Engineer: How does a nanobody grip a surface where greasy methionines, valines and leucines are mixed with charges and exposed backbone, much of it on loops? That is the problem at this site on a PilZ domain-containing protein from Idiomarinaceae.

The target sequence: MLESNDNRNFMRMSINADAKVTFHKSGETQSFNAVCLDLSAEGLSLKVPVELEKGQQLTAEVVSAGGVPSLKATAEVVHSQRLEDNSGDYILGCRIISMD

The starting nanobody: EVQLVESGGGLVEAGGSLRLSCVASGLTDDIIAMAWFRQVPGQEREFVSHIMWRSGSTYYADSVKGRFTISRDNAKNAMYLQMNELKPDDTAVYYCAAISPHRGDYSAGNLYGFWGQGTQVTVSS

A model of the two together, with the target as the first chain:
């Protein structure tokens, strides 16, 4: 197997799991469906239909099946990137503050 | 790969206590979380508790809150479950499990990719 010899010090678990994102902005609580693309001890990436700014706090509930409880993360957006397709979706990179 | 070995199961009378241990070995540096699950034959596995490996944050199923305490010792790569006020309904095989990126492709229902062999807990009335 020919692997890139990438010496990164962290690993992310690629999961592509359904997620529900909840956040508070301008006195309102909003939520939407999303996809958690990957997860690590310190971060997660979300594909979302709404742009959220750097610094926005959110809760992501990463959905599990088969009687396994969802993982609920409180996180902060550290970057946002618009996808270059016609979906209108964004990729959010998030730092995990806590996980339950 | 991560390898998990449970111990500490046994027979105990209702109201008693047991302490389960799980020792992790192998590729443990990237563990995201460790958890206890339990299973009664003929039933689906039931989540009991988890601990986030770096932060130590814990979470408990409602059925065990206030009676069970999960903890870890990172120096020993060990996780523990202190089970107090045991009830006959706690009778099950208890499994140690881990979330770690070293498993390949995952689905949402397979976040815990590594499992121990299980240890039997039997609570007599």
């Amino acid at each position: 197997m020919l692997e890139s010899n990438d010496n990164r010090n962290f690993m992310r678990m690629s999961i592509n799991a359904d997620a529900k994102v909840t956040f508070h902005k301008s006195g309102e609580t909003q939520s939407f469906n999303a996809v958690c693309l990957d997860l690590s001890a310190e971060g997660l990436s979300l594909k979302v239909p709404v742009e959220l700014e750097k610094g926005q706090q959110l809760t992501a509930e990463v959905v599990s099946a088969g009687g396994v409880p969802s993982l609920k993360a409180t996180a902060e957006v550290v970057h946002s990137q618009r996808l270059e397709d016609n979906s209108g979706d964004y990729i959010l990179g998030c730092r995990i503050i806590s996980m339950d | 790969e991560v390898q998990l070995v449970e111990s500490g199961g046994g027979l105990v009378e209702a109201g008693g206590s047991l302490r389960l241990s799980c020792v992790a070995s192998g590729l443990t540096d990237d563990i995201i979380a460790m958890a206890w699950f339990r299973q009664v034959p003929g039933q689906e596995r039931e989540f009991v508790s988890h601990i986030m490996w770096r932060s130590g944050s814990t979470y408990y199923a409602d059925s065990v809150k206030g009676r069970f305490t999960i903890s870890r010792d990172n120096a020993k790569n060990a996780m523990y479950l202190q089970m107090n006020e045991l009830k006959p309904d706690d009778t099950a095989v208890y499994y140690c499990a881990a979330i770690s990126p070293h498993r390949g492709d995952y689905s949402a229902g397979n976040l815990y990719g590594f499992w121990g062999q299980g240890t039997q807990v039997t609570v007599s009335s």

Analyst: It has to cover nonpolar side chains without stranding polar groups away from water. The structures and binding effects here are all predictions and may be mistaken. Numbering runs sequentially along each chain, with no antibody scheme, and residues are the binder's unless marked as the target's. Each design is compared with the parent sequence, the best one so far.

Engineer: What does R54->S/P101->F/H102->R do?

Analyst: That design is expected to be a weaker binder. In the parent sequence, R54 in CDR2 forms a salt bridge with target E42, while in CDR3 P101 lies against target M11, R12 and M13, and H102 against target M11. The new design has no reliable placement, so contacts cannot identify the costly change.

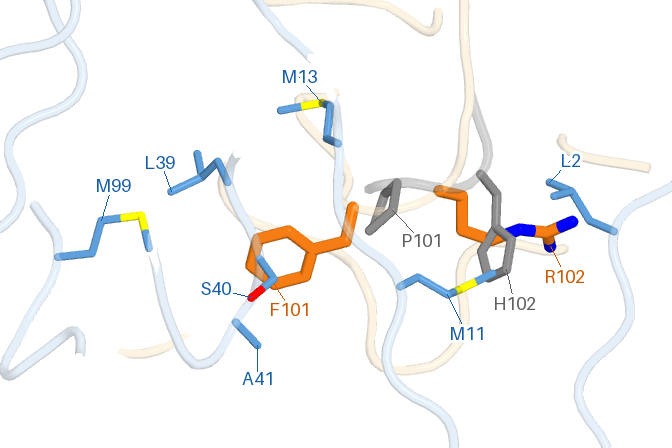
P101->F/H102->R near target M11, M13, L39 and S40, with old side chains gray, new ones orange and target residues blue. In every panel, a dashed line is a polar contact in that particular model; some don't hold up in repeat predictions, and the text doesn't count them.

Engineer: And D105->G, in CDR3?

Analyst: Predicted binding is about the same, and the parent sequence stays. The aspartate has no lasting contact, and glycine only grazes target M13, which suggests the acid contributes little here.

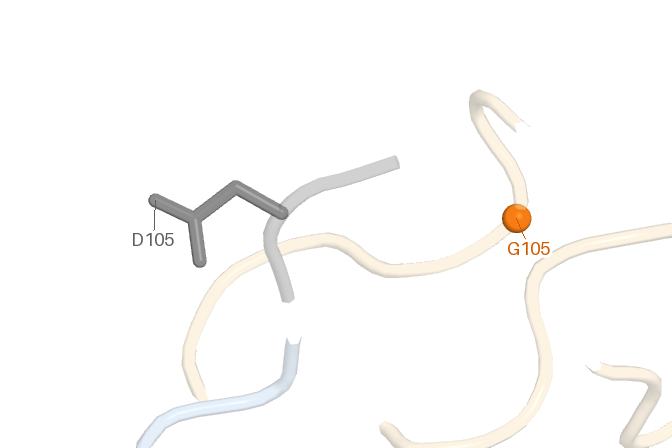
D105->G, with the old binder laid onto the new pose and no target residue close enough to draw.

Engineer: What about three aromatics, I32->W/M52->W/H102->F?

Analyst: A weaker binder is expected. I32 in CDR1 normally rests on target L39 and S40, M52 in CDR2 on target M99, and H102 on target M11. Larger rings may crowd these spots, but there is no dependable complex to confirm it.

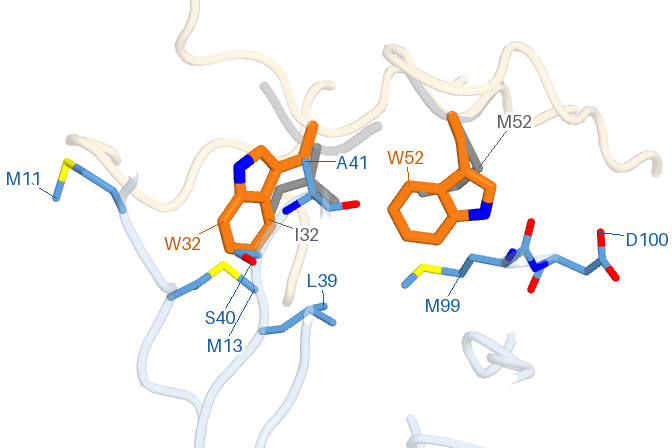
I32->W/M52->W laid onto the earlier pose, near target L39, S40, M99 and D100.

Engineer: How does H102->R/S107->T/L111->W fare, all in CDR3?

Analyst: It is expected to be a much stronger binder and becomes the parent sequence. L111 touches target I15 and L71, whereas tryptophan spreads across target V62, V63, S64, V68, S70 and L71 and hydrogen-bonds to the backbone of target P69. A broad ring with an NH suits such a mix of nonpolar surface and backbone. Position 102 still touches target M11, and 107 has no steady partner either way, so W111 is the likeliest contributor, though it is not isolated.

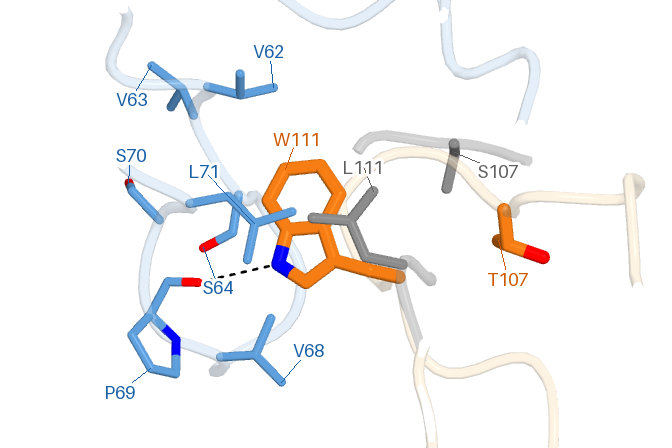
L111->W/S107->T, with target V62, V63, S64, V68, P69 and L71.

Engineer: What if P101->F is made alone on that background?

Analyst: The result is expected to be a much weaker binder. Proline nestles against target M11, R12, M13 and S40, and with phenylalanine no convincing bound arrangement emerges. The position probably needs proline's compactness, its restraint on the loop, or both.

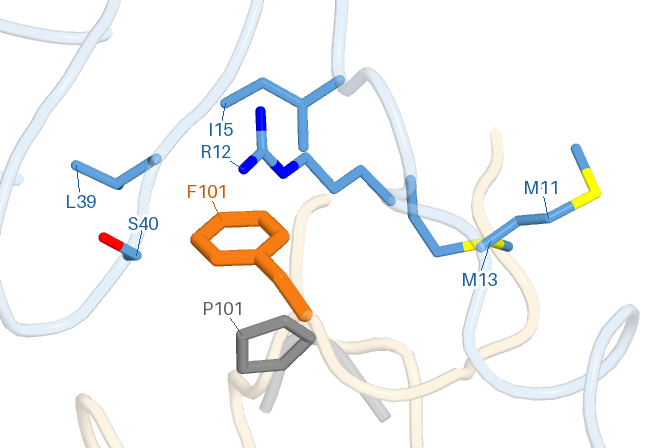
P101->F beside target M11, R12, M13 and S40.

Engineer: And S55->F/R103->P?

Analyst: This pair is expected to give a stronger binder, and both changes carry forward. In CDR2, position 55 trades a hydrogen bond to the backbone of target M99 for ring contact along the target strand from I96 to M99, and S57 now bonds to that backbone. In CDR3, an unengaged arginine becomes a proline that brushes target M11 and may stiffen the loop. Either change could be responsible.

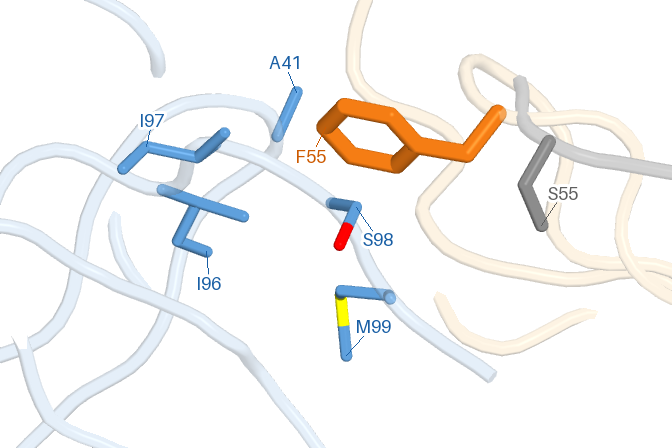
S55->F beside target I96, I97, S98 and M99.

Engineer: What comes of F55->G/S57->K/A108->P?

Analyst: A much weaker binder is predicted. Glycine gives up the ring's contact with the target strand, and lysine loses serine's backbone bond to target M99. In CDR3, A108 rests on target S64, whereas proline only skims target A65. Losing both CDR2 attachments at once may be the problem, though the changes are not separated.

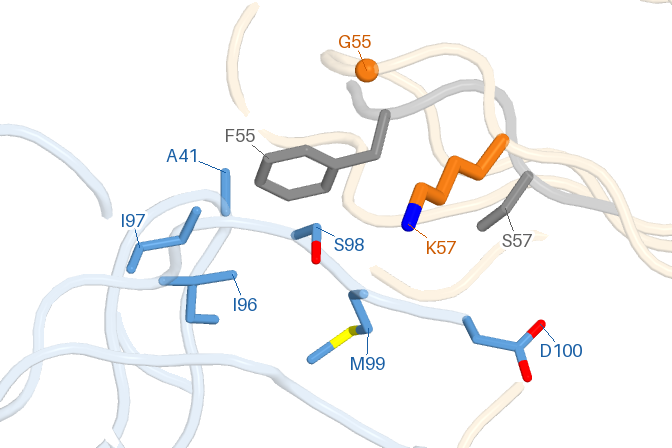
F55->G/S57->K along target I96 to D100.

Engineer: What does G109->F do in CDR3?

Analyst: It is expected to make a weaker binder. Glycine sits lightly by target S64 and A65, and phenylalanine reaches target V68. Elsewhere, however, Y106 loses its backbone bond to target S14 and its contact with target I15, and D30 loses its bond to target M11. The ring seems to gain a local contact by unsettling others.

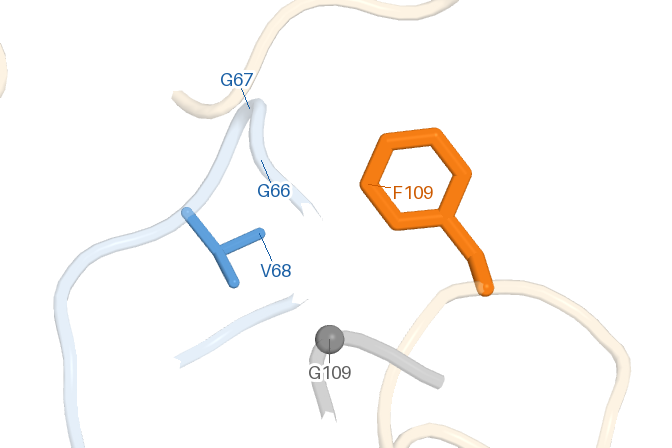
G109->F near target G66, G67 and V68, with the old binder laid onto the new pose.

Engineer: And S100->E, in the same loop?

Analyst: This design is expected to be a stronger binder and takes over as the parent sequence. Serine grazes target M13 and glutamate has no steady partner, so direct contacts do not explain it. The effect may be indirect: in CDR1, D29, D30 and I32 gain contact with target F10, M11 and M13 respectively, although some contacts elsewhere disappear.

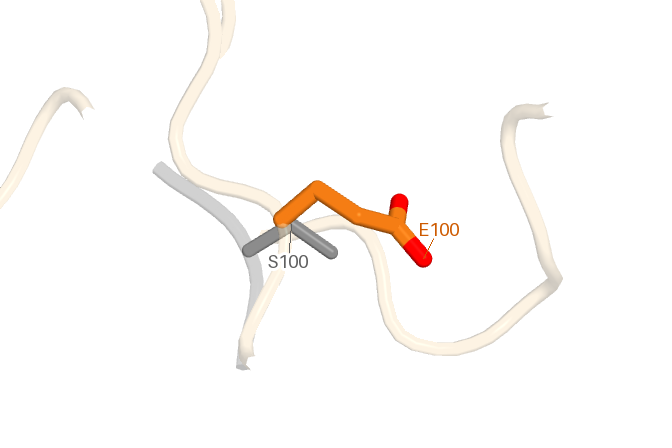
S100->E, with no target residue close enough to draw.

Engineer: How about M52->A/G104->F/Y106->H?

Analyst: It is expected to be a far weaker binder. M52 spans target L71, M99 and D100, of which alanine keeps only M99. Histidine at 106 still meets target M13 but loses target I15 and the backbone bond to target S14. Phenylalanine at 104 finds no partner where glycine brushes target S14. Reduced nonpolar coverage is a plausible cause.

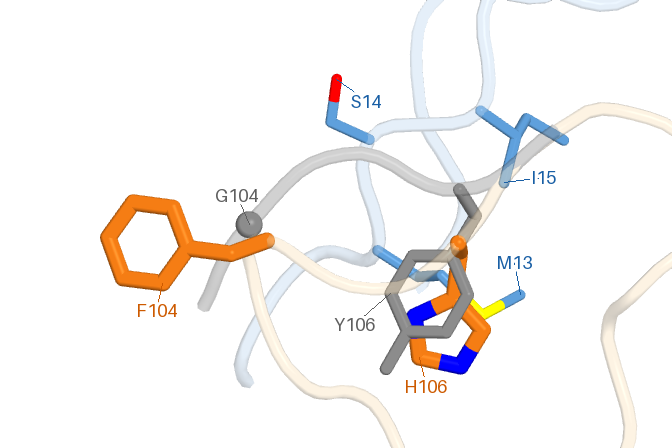
Y106->H/G104->F beside target M13, S14 and I15.

Engineer: What happens with Y59->M/Y106->S/W111->A?

Analyst: The prediction is a much weaker binder. Three rings go together: Y59 in CDR2 from target P69, Y106 from target M13 and I15, and W111 from target M13, V62, V63, S64 and L71. No trustworthy placement remains, plausibly because serine and alanine cannot fill the vacated space.

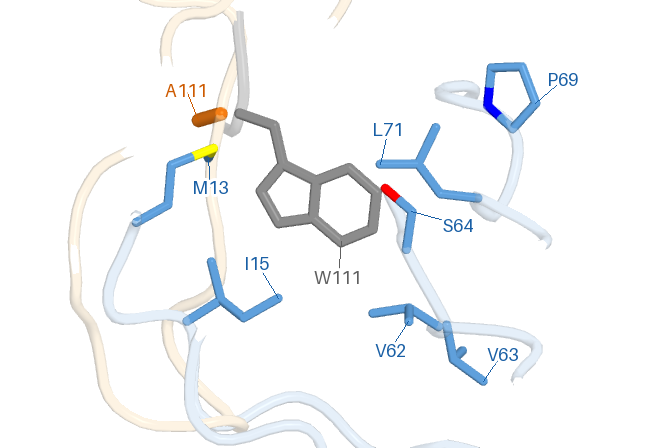
W111->A laid onto the earlier pose, among target M13, V62, V63, S64 and L71.

Engineer: And Y59->S/G104->I?

Analyst: It is expected to be a comparable binder, so the parent sequence is kept. Serine gives up tyrosine's contact with target P69, and isoleucine, like glycine, merely skims target S14. The ring at 59 appears dispensable, which points to 106 or 111 in the previous design.

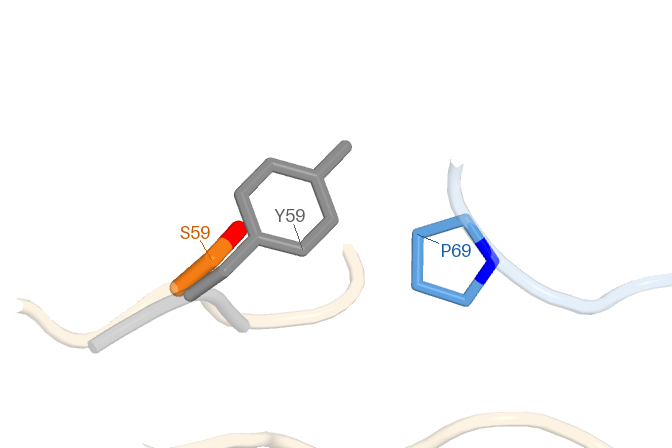
Y59->S beside target P69.

Engineer: Where does R54->P/S57->L/W111->F land?

Analyst: A much weaker binder is expected. The changes remove the charge that pairs with target E42, the hydroxyl that bonds to the backbone of target M99, and part of the ring surface against target V62 and L71. Proline could also distort CDR2. Without a credible complex, these effects cannot be told apart.

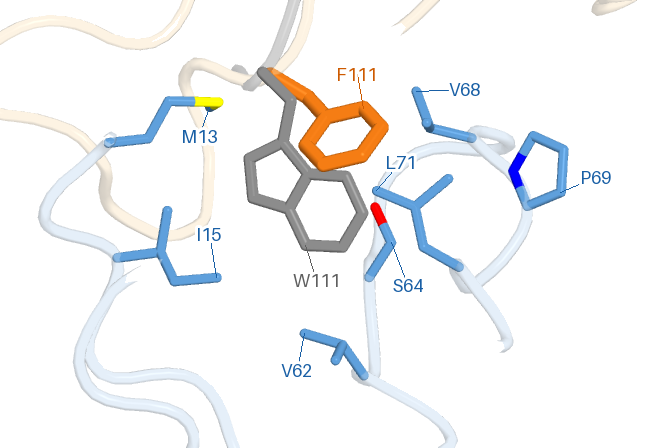
W111->F laid onto the earlier pose, near target M13, V62, S64 and L71.

Engineer: What about D30->E/H50->K/S57->T?

Analyst: That is expected to be a weaker binder, and it docks differently. D30 and S57 bond to the backbones of target M11 and M99, but their replacements hold nothing steadily. H50 in CDR2 grazes target P69 and D100, while lysine bonds to the backbone of target P49 and G88, outside the original site. The lost bonds could be either cause or consequence of that move.

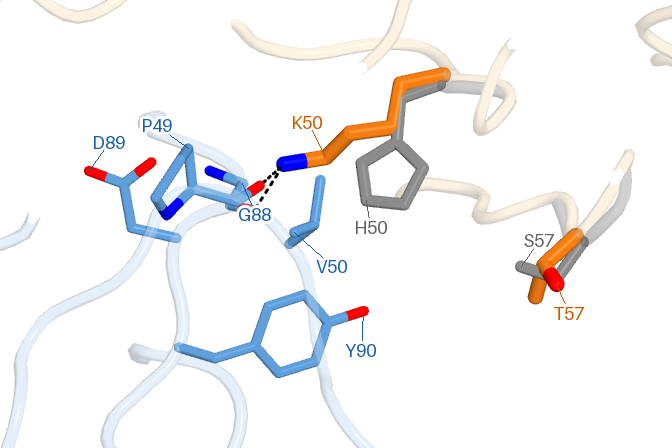
H50->K/S57->T near target P49, G88 and Y90, with the old binder laid onto the new pose.

Engineer: What does the reversal F55->S do by itself?

Analyst: Expected binding is essentially unchanged, and the parent sequence keeps F55. Serine gives up contact along the target strand but recovers its hydrogen bond to the backbone of target M99. Either attachment seems to serve, so the earlier gain may owe more to P103 than to this ring.

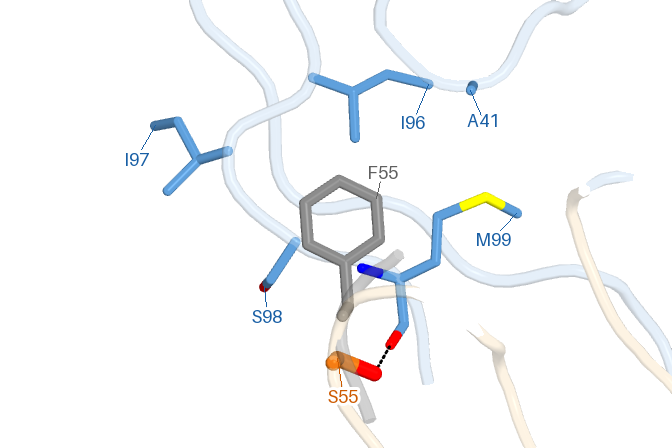
F55->S beside target A41 and I96 to M99.

Engineer: And F55->M/Y59->V?

Analyst: A binder of similar strength is predicted, and neither change is kept. Methionine covers less of the strand, touching target I97 and S98, and position 59 shifts from target P69 to target D100. R54 also loses its salt bridge to target E42, which suggests that pairing is not essential.

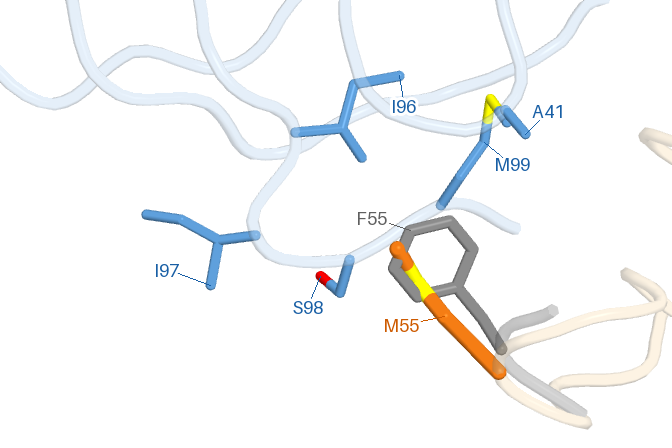
F55->M beside target I96, I97, S98 and M99.

Engineer: How does F55->L/Y106->F come out?

Analyst: It is expected to be a much weaker binder. Leucine touches only target I96. Phenylalanine at 106 lacks just a hydroxyl, yet loses target M13, I15 and the backbone bond to target S14, and R54 ends up near the like charge of target R8. Since 55 tolerates serine and methionine, suspicion falls on 106, though that change is not isolated and the contacts show no role for the hydroxyl.

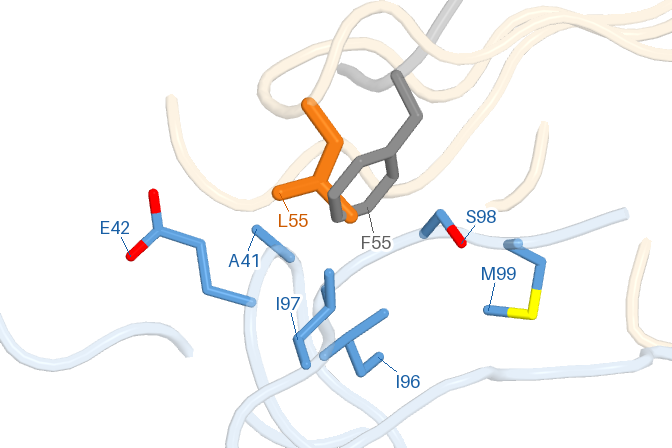
F55->L near target A41, E42 and I96 to M99.

Engineer: Which design is best overall?

Analyst: The one carrying S55->F/S100->E/H102->R/R103->P/S107->T/L111->W, which is expected to be a much stronger binder than the starting nanobody.

Its sequence: EVQLVESGGGLVEAGGSLRLSCVASGLTDDIIAMAWFRQVPGQEREFVSHIMWRFGSTYYADSVKGRFTISRDNAKNAMYLQMNELKPDDTAVYYCAAIEPRPGDYTAGNWYGFWGQGTQVTVSS

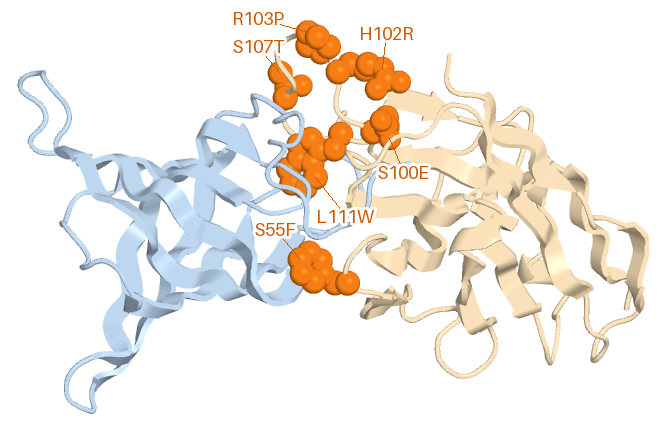
The whole final complex, with the target pale blue, the binder pale orange and side chains that differ from the start as orange spheres.

Engineer: So what does this target want from a binder?

Analyst: The predictions favor a CDR3 that covers the nonpolar surface around target M13, I15, V62 and L71, with a broad tryptophan at 111, a tyrosine at 106 whose backbone pairs with target S14, and a compact proline at 101. Of these, only the proline is supported by a lone change. They also favor glutamate at 100, apparently indirectly, and possibly proline at 103.

Around that core, the favored designs keep medium-sized nonpolar residues at 32 and 52, and short polar ones, D30 and S57, that can reach the target's backbone. Framework F37 and F47 cover target V68 and P69, although neither is varied. There is latitude at 59, and at 55, where phenylalanine, methionine and serine all serve.

The predictions argue against phenylalanine at 101 or 109 and, less directly, against shrinking 111, replacing Y106, putting tryptophans at 32 and 52, or releasing the target strand at both 55 and 57.